Engineer: The target is the nitrogen fixation protein NifQ from Alphaproteobacteria: MGAADLYAWLMPAVRGELCNGFDAHVLASIVAVGLTDAHERGCMPSETLGIGGVRLCGMIDEVFPALRTVFSKFETLAEPDMAEDETCLRDLLRRATAGAERDLLLADMVARRAMAPNHLWQDLGLRSRRELSWIMERHFEPLALRNTADMKWKKFLFRMICRDEGYRLCSVPVCSECDDFDHCFGDETGESRMARVRNAQ

The starting binder is a nanobody: QVQLQESGGGLVQPGGSLRLSCAASGFTLSDSWMSWVRQAPGEGREWVSSIVGEEDTTYYADSVKGRFTIARDNVKNTLYLLMDSLKSDDTAVYYCAREDLRKKNSYSWGQGTQVTVSS

Co-folded model of the target and the binder:
Amino acid sequence: MGAADLYAWLMPAVRGELCNGFDAHVLASIVAVGLTDAHERGCMPSETLGIGGVRLCGMIDEVFPALRTVFSKFETLAEPDMAEDETCLRDLLRRATAGAERDLLLADMVARRAMAPNHLWQDLGLRSRRELSWIMERHFEPLALRNTADMKWKKFLFRMICRDEGYRLCSVPVCSECDDFDHCFGDETGESRMARVRNAQ
Amino acid sequence: QVQLQESGGGLVQPGGSLRLSCAASGFTLSDSWMSWVRQAPGEGREWVSSIVGEEDTTYYADSVKGRFTIARDNVKNTLYLLMDSLKSDDTAVYYCAREDLRKKNSYSWGQGTQVTVSS
């Protein structure tokens, strides 16, 4: 089952009072690509989503409650390990939220998906960069307001990590790569991982 | 002020068709997450369909997929739900709902339009 099929399976399970929400769309997108990637890599969803099973199942119970029993098999998954760059990004995103648990969960998942190789919006399972801009404005507004030059989001986030840590925690390799970055900042265009679910109507 | 007004409901025979409309004012449809939600008597609300973005990305509940089509007309600022092959189980009050993409907890609902599928 591919990411598009998983997304189409998740969205009808959203609570009736909440199913018209952009947040459910975002969570379904991330979970769909995370599950697809985990299956393709032969690893557990905690690795691709960046969160452990208790937090994953808690979110499923809150947002997609009809699927709670299906996800219960993941409840025992431990919180995954992360590299220092991901930890810095996680802290940066979390500080930009109002602190609610769902925002913190989203921050952690975005940080994990940012370690994947494609454009961030693609690795979040979104339809376009515009949807990622809405996520940033809606959930991480203090940080989003600092992207005044409208940089590509992954480029912006890694630059902010270098600045905020005084170039120490994101160290010489990361900051050197930032200084040499013409190759790292190619076009932010590309195909959506959800292209098959688009209605041509 | 944000306003949503549904219309187009009515009584229809099984297998029939209806087109619901939601006239929107106070915001631009393309900048919002727009949905149709229905509620049968004595039941909770059931999500039906959503549309978002400049590319008109659409989403459907399994119970209506292949029978219902969500659409919008950005010139008229009107959301539509085209319902075909109606069944008695589709009897409900149908609501148009909007969420502002840039603000959390910015939901707006219309007052609903009744759809009754009966022979």

How does it sit?

Analyst: All structures and outcomes here are computed, not measured, and real binding may differ. Numbering is sequential along each chain, not an antibody scheme. The binder's Trp33 in CDR1 lies against target Gly21, Phe22 and His25. In CDR2, Val52 meets target Trp134, while Thr57 and Tyr59 meet Arg127. CDR3 sets Leu101 against target Phe22 and Trp134, and its Glu99, Arg102 and Lys104 form salt bridges with target Arg138, Glu137 and Asp103, respectively. This design is our first reference, the best so far against which a variant is compared.

Engineer: What do the binder substitutions Trp33Asp, Ser35Thr and Lys103Tyr do?

Analyst: They are predicted to impair binding greatly, and no reliable pose emerges. A small acid probably cannot replace the indole against target Phe22 and His25. However, Ser35 grazes target Asn20 and the Lys103 backbone bonds to target Arg138, so blame may be shared.

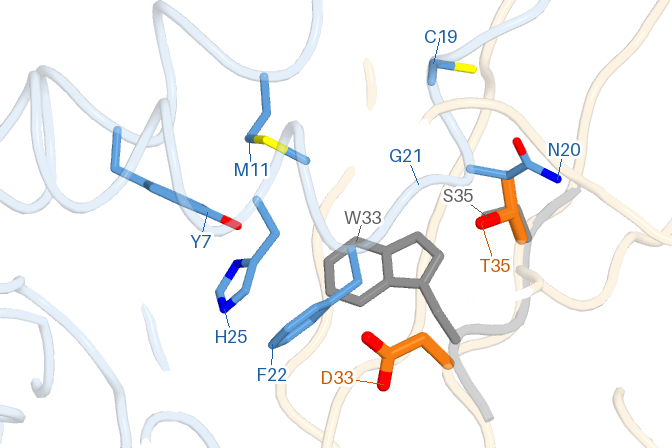
Trp33Asp and Ser35Thr near target Asn20, Phe22 and His25, with old side chains gray, new ones orange and target residues blue. Here and below, any dashes link polar atoms that lie close in one sampled model; the text follows the consensus of the predictions, so the two can differ.

Engineer: And Glu99Trp, Leu101Glu and Arg102Glu in CDR3?

Analyst: Predicted binding is severely impaired, again without a dependable pose. The variant removes the salt-bridge partners of target Arg138 and Glu137 and puts a charge where leucine touches two aromatic rings. Any of these could matter.

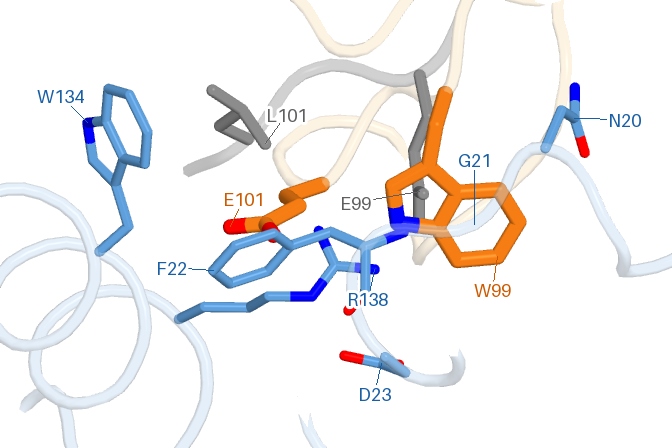
Glu99Trp and Leu101Glu near target Phe22, Trp134 and Arg138.

Engineer: What about Ala97Tyr, Lys103Glu and Lys104Tyr?

Analyst: These are also predicted to impair binding greatly, leaving the placement uncertain. Ala97 has no consistent contact, but Lys104 pairs with target Asp103. Losing that charge while adding an acid next door plausibly hurts.

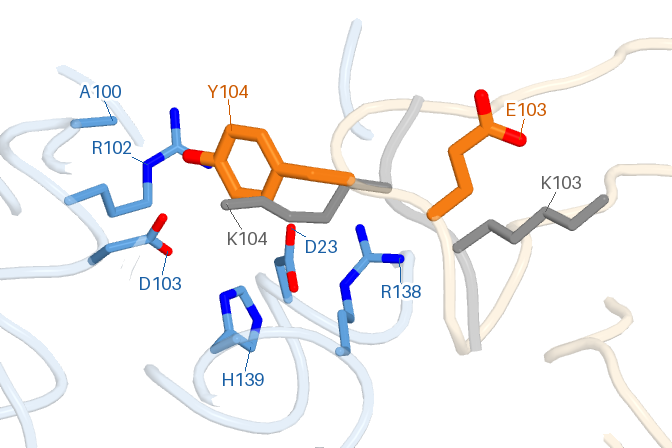
Lys104Tyr and Lys103Glu near target Asp103, Arg138 and His139.

Engineer: How do Asp31Arg in CDR1 and Glu55Asp in CDR2 fare?

Analyst: The pair is predicted to improve binding, and both enter the reference. Asp55 forms a salt bridge with target Arg130 that the longer glutamate lacks. Position 31 has no stable contact either way, so the bridge is the likelier explanation, though it is not isolated.

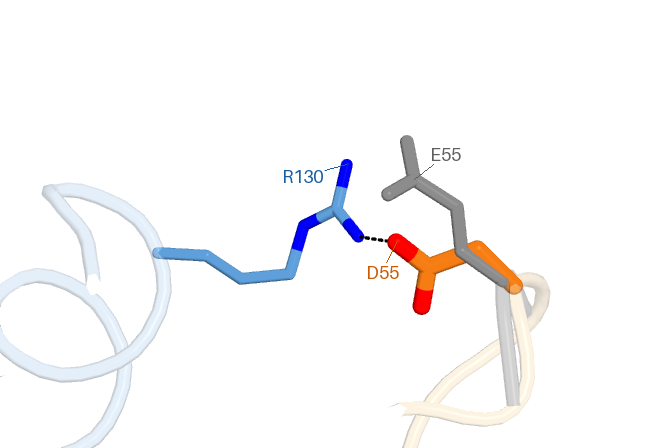
Glu55Asp beside target Arg130.

Engineer: What happens with Trp33Tyr and Ser35Tyr?

Analyst: Predicted binding is essentially unchanged, so the reference stays. Tyr33 keeps target Gly21 and Phe22 but loses His25, while Tyr35 only brushes the loop from Cys19 to Phe22. The binder shifts, gaining a salt bridge from Asp55 to target Arg127 and losing Val52's contact with target Trp134, so gains and losses may cancel.

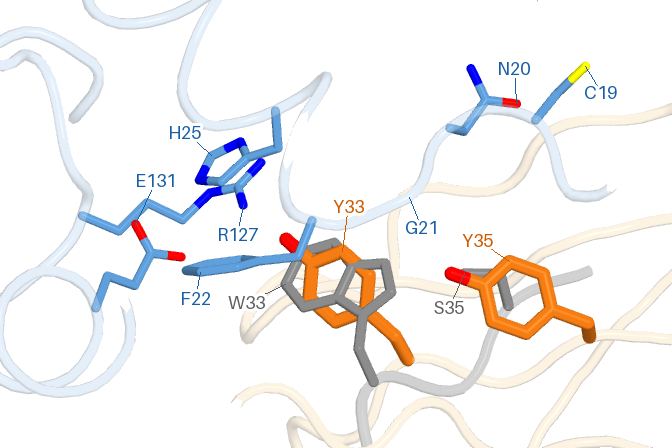
Trp33Tyr and Ser35Tyr near target Gly21, Phe22 and His25.

Engineer: And Trp33Arg with Val52Phe?

Analyst: That combination is predicted to impair binding sharply, with no trustworthy pose. Flexible, charged arginine may be a poor substitute for tryptophan against target Phe22 and His25. The effect of enlarging Val52 beside target Trp134 cannot be separated here.

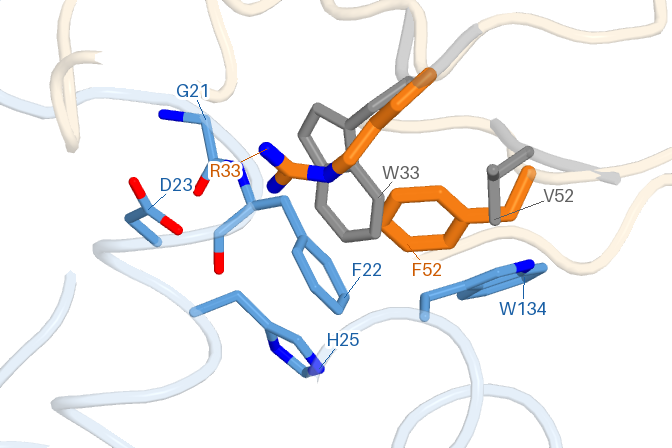
Trp33Arg and Val52Phe near target Phe22, His25 and Trp134.

Engineer: What of Leu101Asp and Tyr107Val?

Analyst: Binding is predicted to be greatly impaired, and the binder cannot be placed reliably. Tyr107 only skims target Leu18 through Asn20, so suspicion falls on Asp101, which offers a carboxylate to the hydrophobic faces of target Phe22 and Trp134.

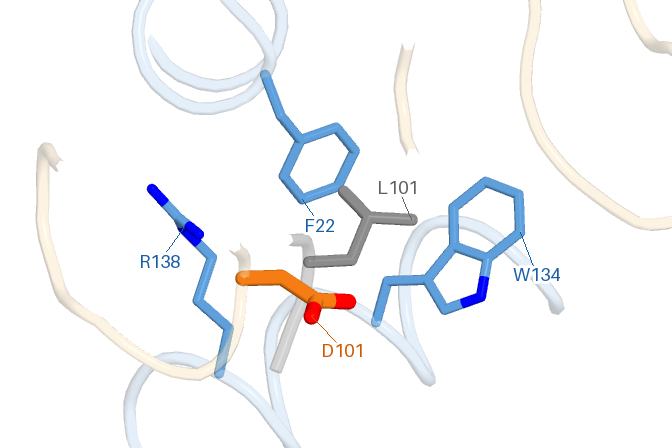
Leu101Asp near target Phe22, Trp134 and Arg138.

Engineer: Suppose Trp33Tyr and Ser35Tyr come with Thr57Ile?

Analyst: Together they are predicted to impair binding. Ile57 gains packing on target Arg127, where the reference's threonine has no lasting contact. But the pose moves, Tyr33 again misses target His25, and Tyr59 loses target Arg127 and Glu131. Since the two tyrosines alone are neutral, isoleucine appears unfavorable in this setting.

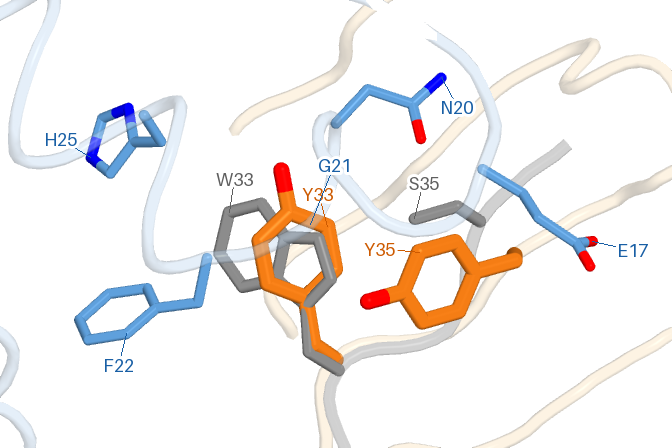
Trp33Tyr and Ser35Tyr near target Asn20, Gly21, Phe22 and His25.

Engineer: How about Met34Leu, Val52Phe and Thr57Ile?

Analyst: This variant is predicted to improve binding and becomes the reference. Where valine touches only target Trp134, Phe52 also reaches Arg130 and Glu131, plausibly covering that helix better. Ile57 rests on target Arg127, and Leu34, like methionine, makes no regular contact. No single substitution earns the credit, but Phe52 and Ile57 both appear in earlier losing variants, so context matters.

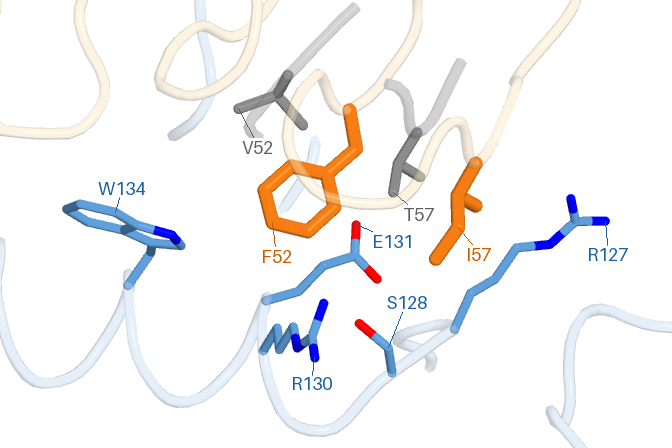
Val52Phe and Thr57Ile near target Arg127, Arg130, Glu131 and Trp134.

Engineer: What do Tyr59Met and Arg102Phe do?

Analyst: They are predicted to impair binding heavily. Met59 keeps target Tyr7 and His25 but loses Arg127 and, lacking a hydroxyl, the hydrogen bond to Glu131. Phe102 retains packing on target Trp134 and adds Glu137, yet removes a positive charge near that acid. Either could be costly.

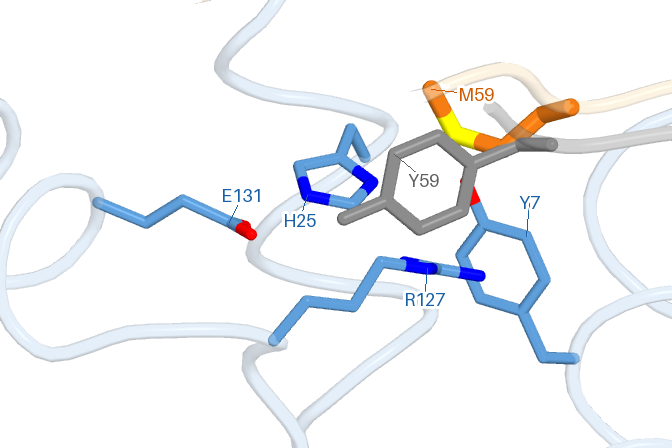
Tyr59Met among target Tyr7, His25, Arg127 and Glu131.

Engineer: And Ser35Tyr with Asp55Tyr?

Analyst: Predicted binding improves, and the reference takes both. Tyr55 trades the salt bridge to target Arg130 for packing on Arg127 and Glu131 and hydrogen bonds to Ser128 and Glu131, which suits a ring bearing a hydroxyl. Position 35 moves from target Asn20 to Gly21. As the binder resettles, Trp33 gains target Met11 and Phe52 gains His25, so the benefit may be distributed.

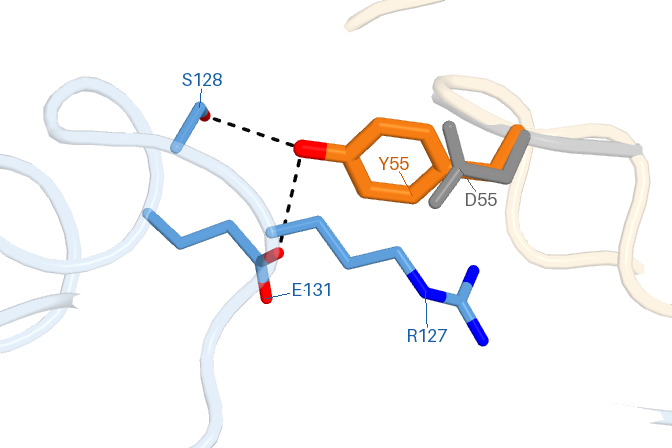
Asp55Tyr near target Arg127, Ser128 and Glu131.

Engineer: What about Ile57Leu and Leu101Phe?

Analyst: Though conservative, they are predicted to impair binding greatly. Leu57 leaves target Arg127 for Arg198 and Asn199. Phe101 keeps target Phe22 and Trp134 but loses the backbone bond to Arg138. Binder Phe52 loses both of those rings, perhaps crowded out by the larger residue at 101.

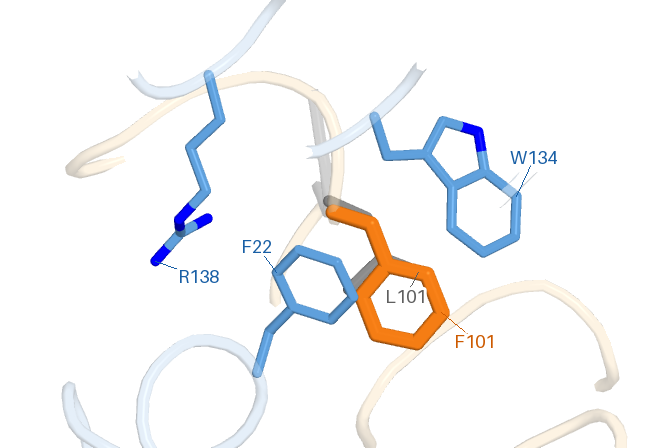
Leu101Phe near target Phe22, Trp134 and Arg138.

Engineer: How do Ser50Val and Lys104Asn fare?

Analyst: The prediction is severely impaired binding, with no convincing pose. Neutral asparagine cannot keep lysine's salt bridge to target Asp103. Ser50 in CDR2 has no persistent target contact, although valine there could disturb the binder itself.

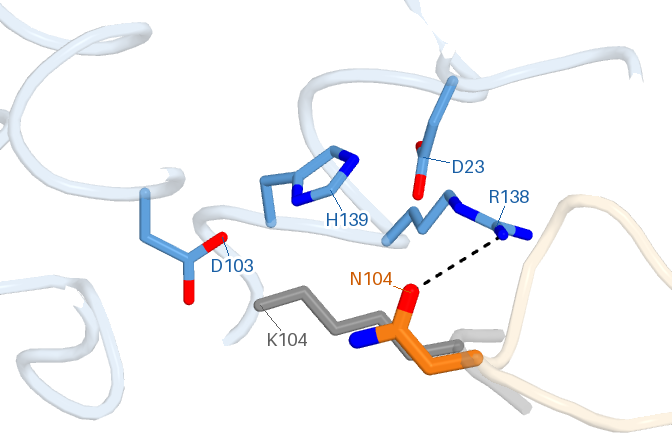
Lys104Asn near target Asp103, Arg138 and His139.

Engineer: And Tyr35Phe, Thr58His and Tyr59Trp?

Analyst: Predicted binding stays about level, and the reference is kept. Phe35 touches target Cys19 instead of Gly21. His58 gives up hydrogen bonds to target Asn199, and Trp59 exchanges one to Tyr7 for packing on Leu18. Binder Trp33, Trp47 and Ser50 also gain contacts with that leucine, which may compensate.

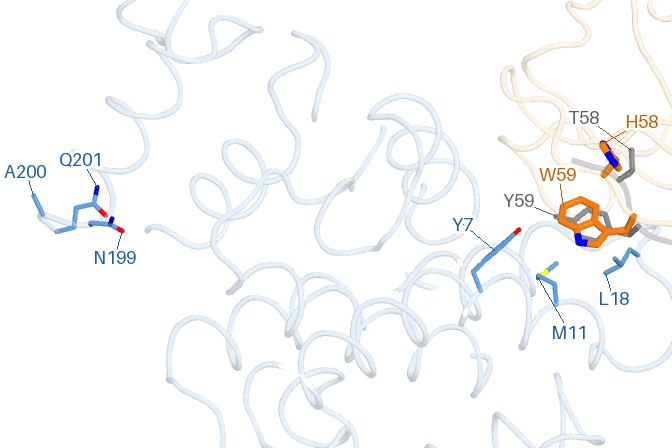
Tyr59Trp and Thr58His near target Tyr7, Met11, Leu18 and Asn199.

Engineer: What follows from Trp33Phe, Tyr55Glu and Lys104Pro?

Analyst: They are predicted to impair binding greatly. In an altered pose, Phe33 touches target Phe22 and Arg138 but loses Met11, Gly21 and His25. Glu55 holds none of tyrosine's contacts, and Pro104 leaves target Asp103 and His139 for Arg138. All three loops lose contacts, so the cause cannot be narrowed down.

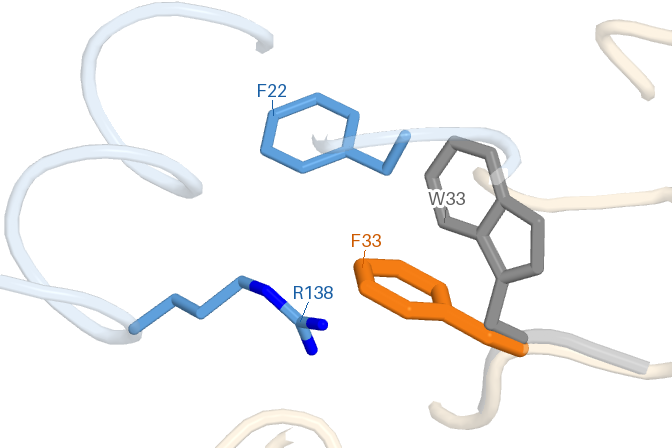
Trp33Phe near target Phe22 and Arg138.

Engineer: And Tyr35Ser, Tyr55Glu and Lys104Ser?

Analyst: Predicted binding is strongly impaired. The binder shifts, Ser35 returns to target Asn20, and Glu55 swaps tyrosine's packing and hydrogen bonds for a salt bridge to target Arg130. Those contacts resemble an earlier reference, whereas Ser104 loses target Asp103 and His139. That again suggests the lysine matters, though it never changes alone.

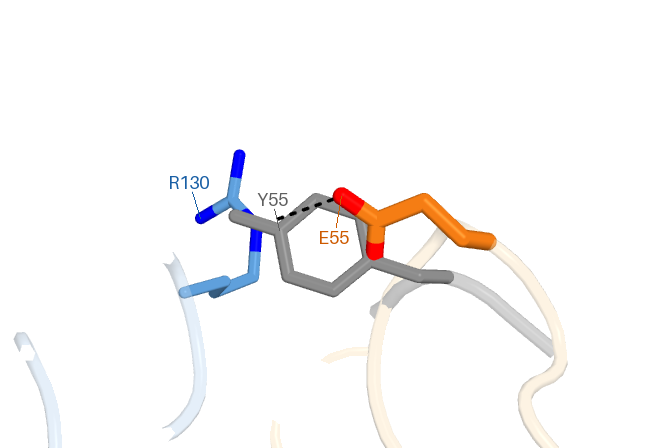
Tyr55Glu beside target Arg130.

Engineer: Which design is best overall?

Analyst: The one carrying Asp31Arg, Met34Leu, Ser35Tyr, Val52Phe, Glu55Tyr (by way of aspartate) and Thr57Ile. It has a confidently modelled interface and is predicted to bind far better than the start: QVQLQESGGGLVQPGGSLRLSCAASGFTLSRSWLYWVRQAPGEGREWVSSIFGEYDITYYADSVKGRFTIARDNVKNTLYLLMDSLKSDDTAVYYCAREDLRKKNSYSWGQGTQVTVSS

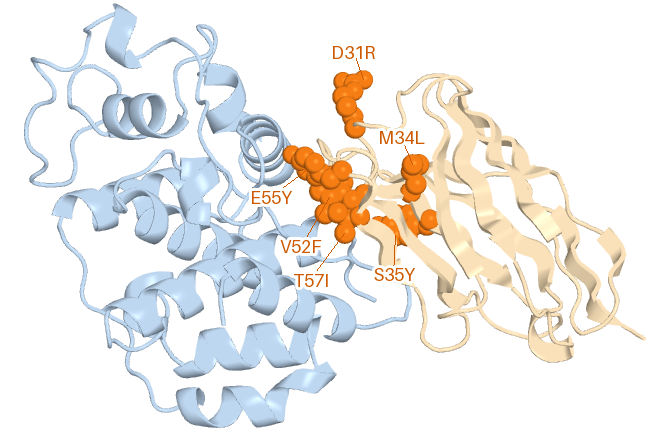
The whole final complex, with the target pale blue, the binder pale orange and side chains that differ from the start as orange spheres.

Engineer: What does this target want from a binder?

Analyst: The predictions favor hydrophobic cover for target Phe22, His25 and Trp134, supplied by tryptophan at binder position 33, phenylalanine at 52 and leucine at 101. Around target Arg127 to Glu131, they favor a packing, hydrogen-bonding tyrosine at 55 with isoleucine at 57. Aromatic residues suit 35 and 59. In CDR3, they favor Glu99 and backbone hydrogen bonds at target Arg138, Arg102 beside target Glu137, and Lys104 paired with target Asp103. Because the substitutions come in groups, the cautions are inferences: avoid charge at 33, acids or extra bulk at 101, and losing the positive charges at 102 and 104.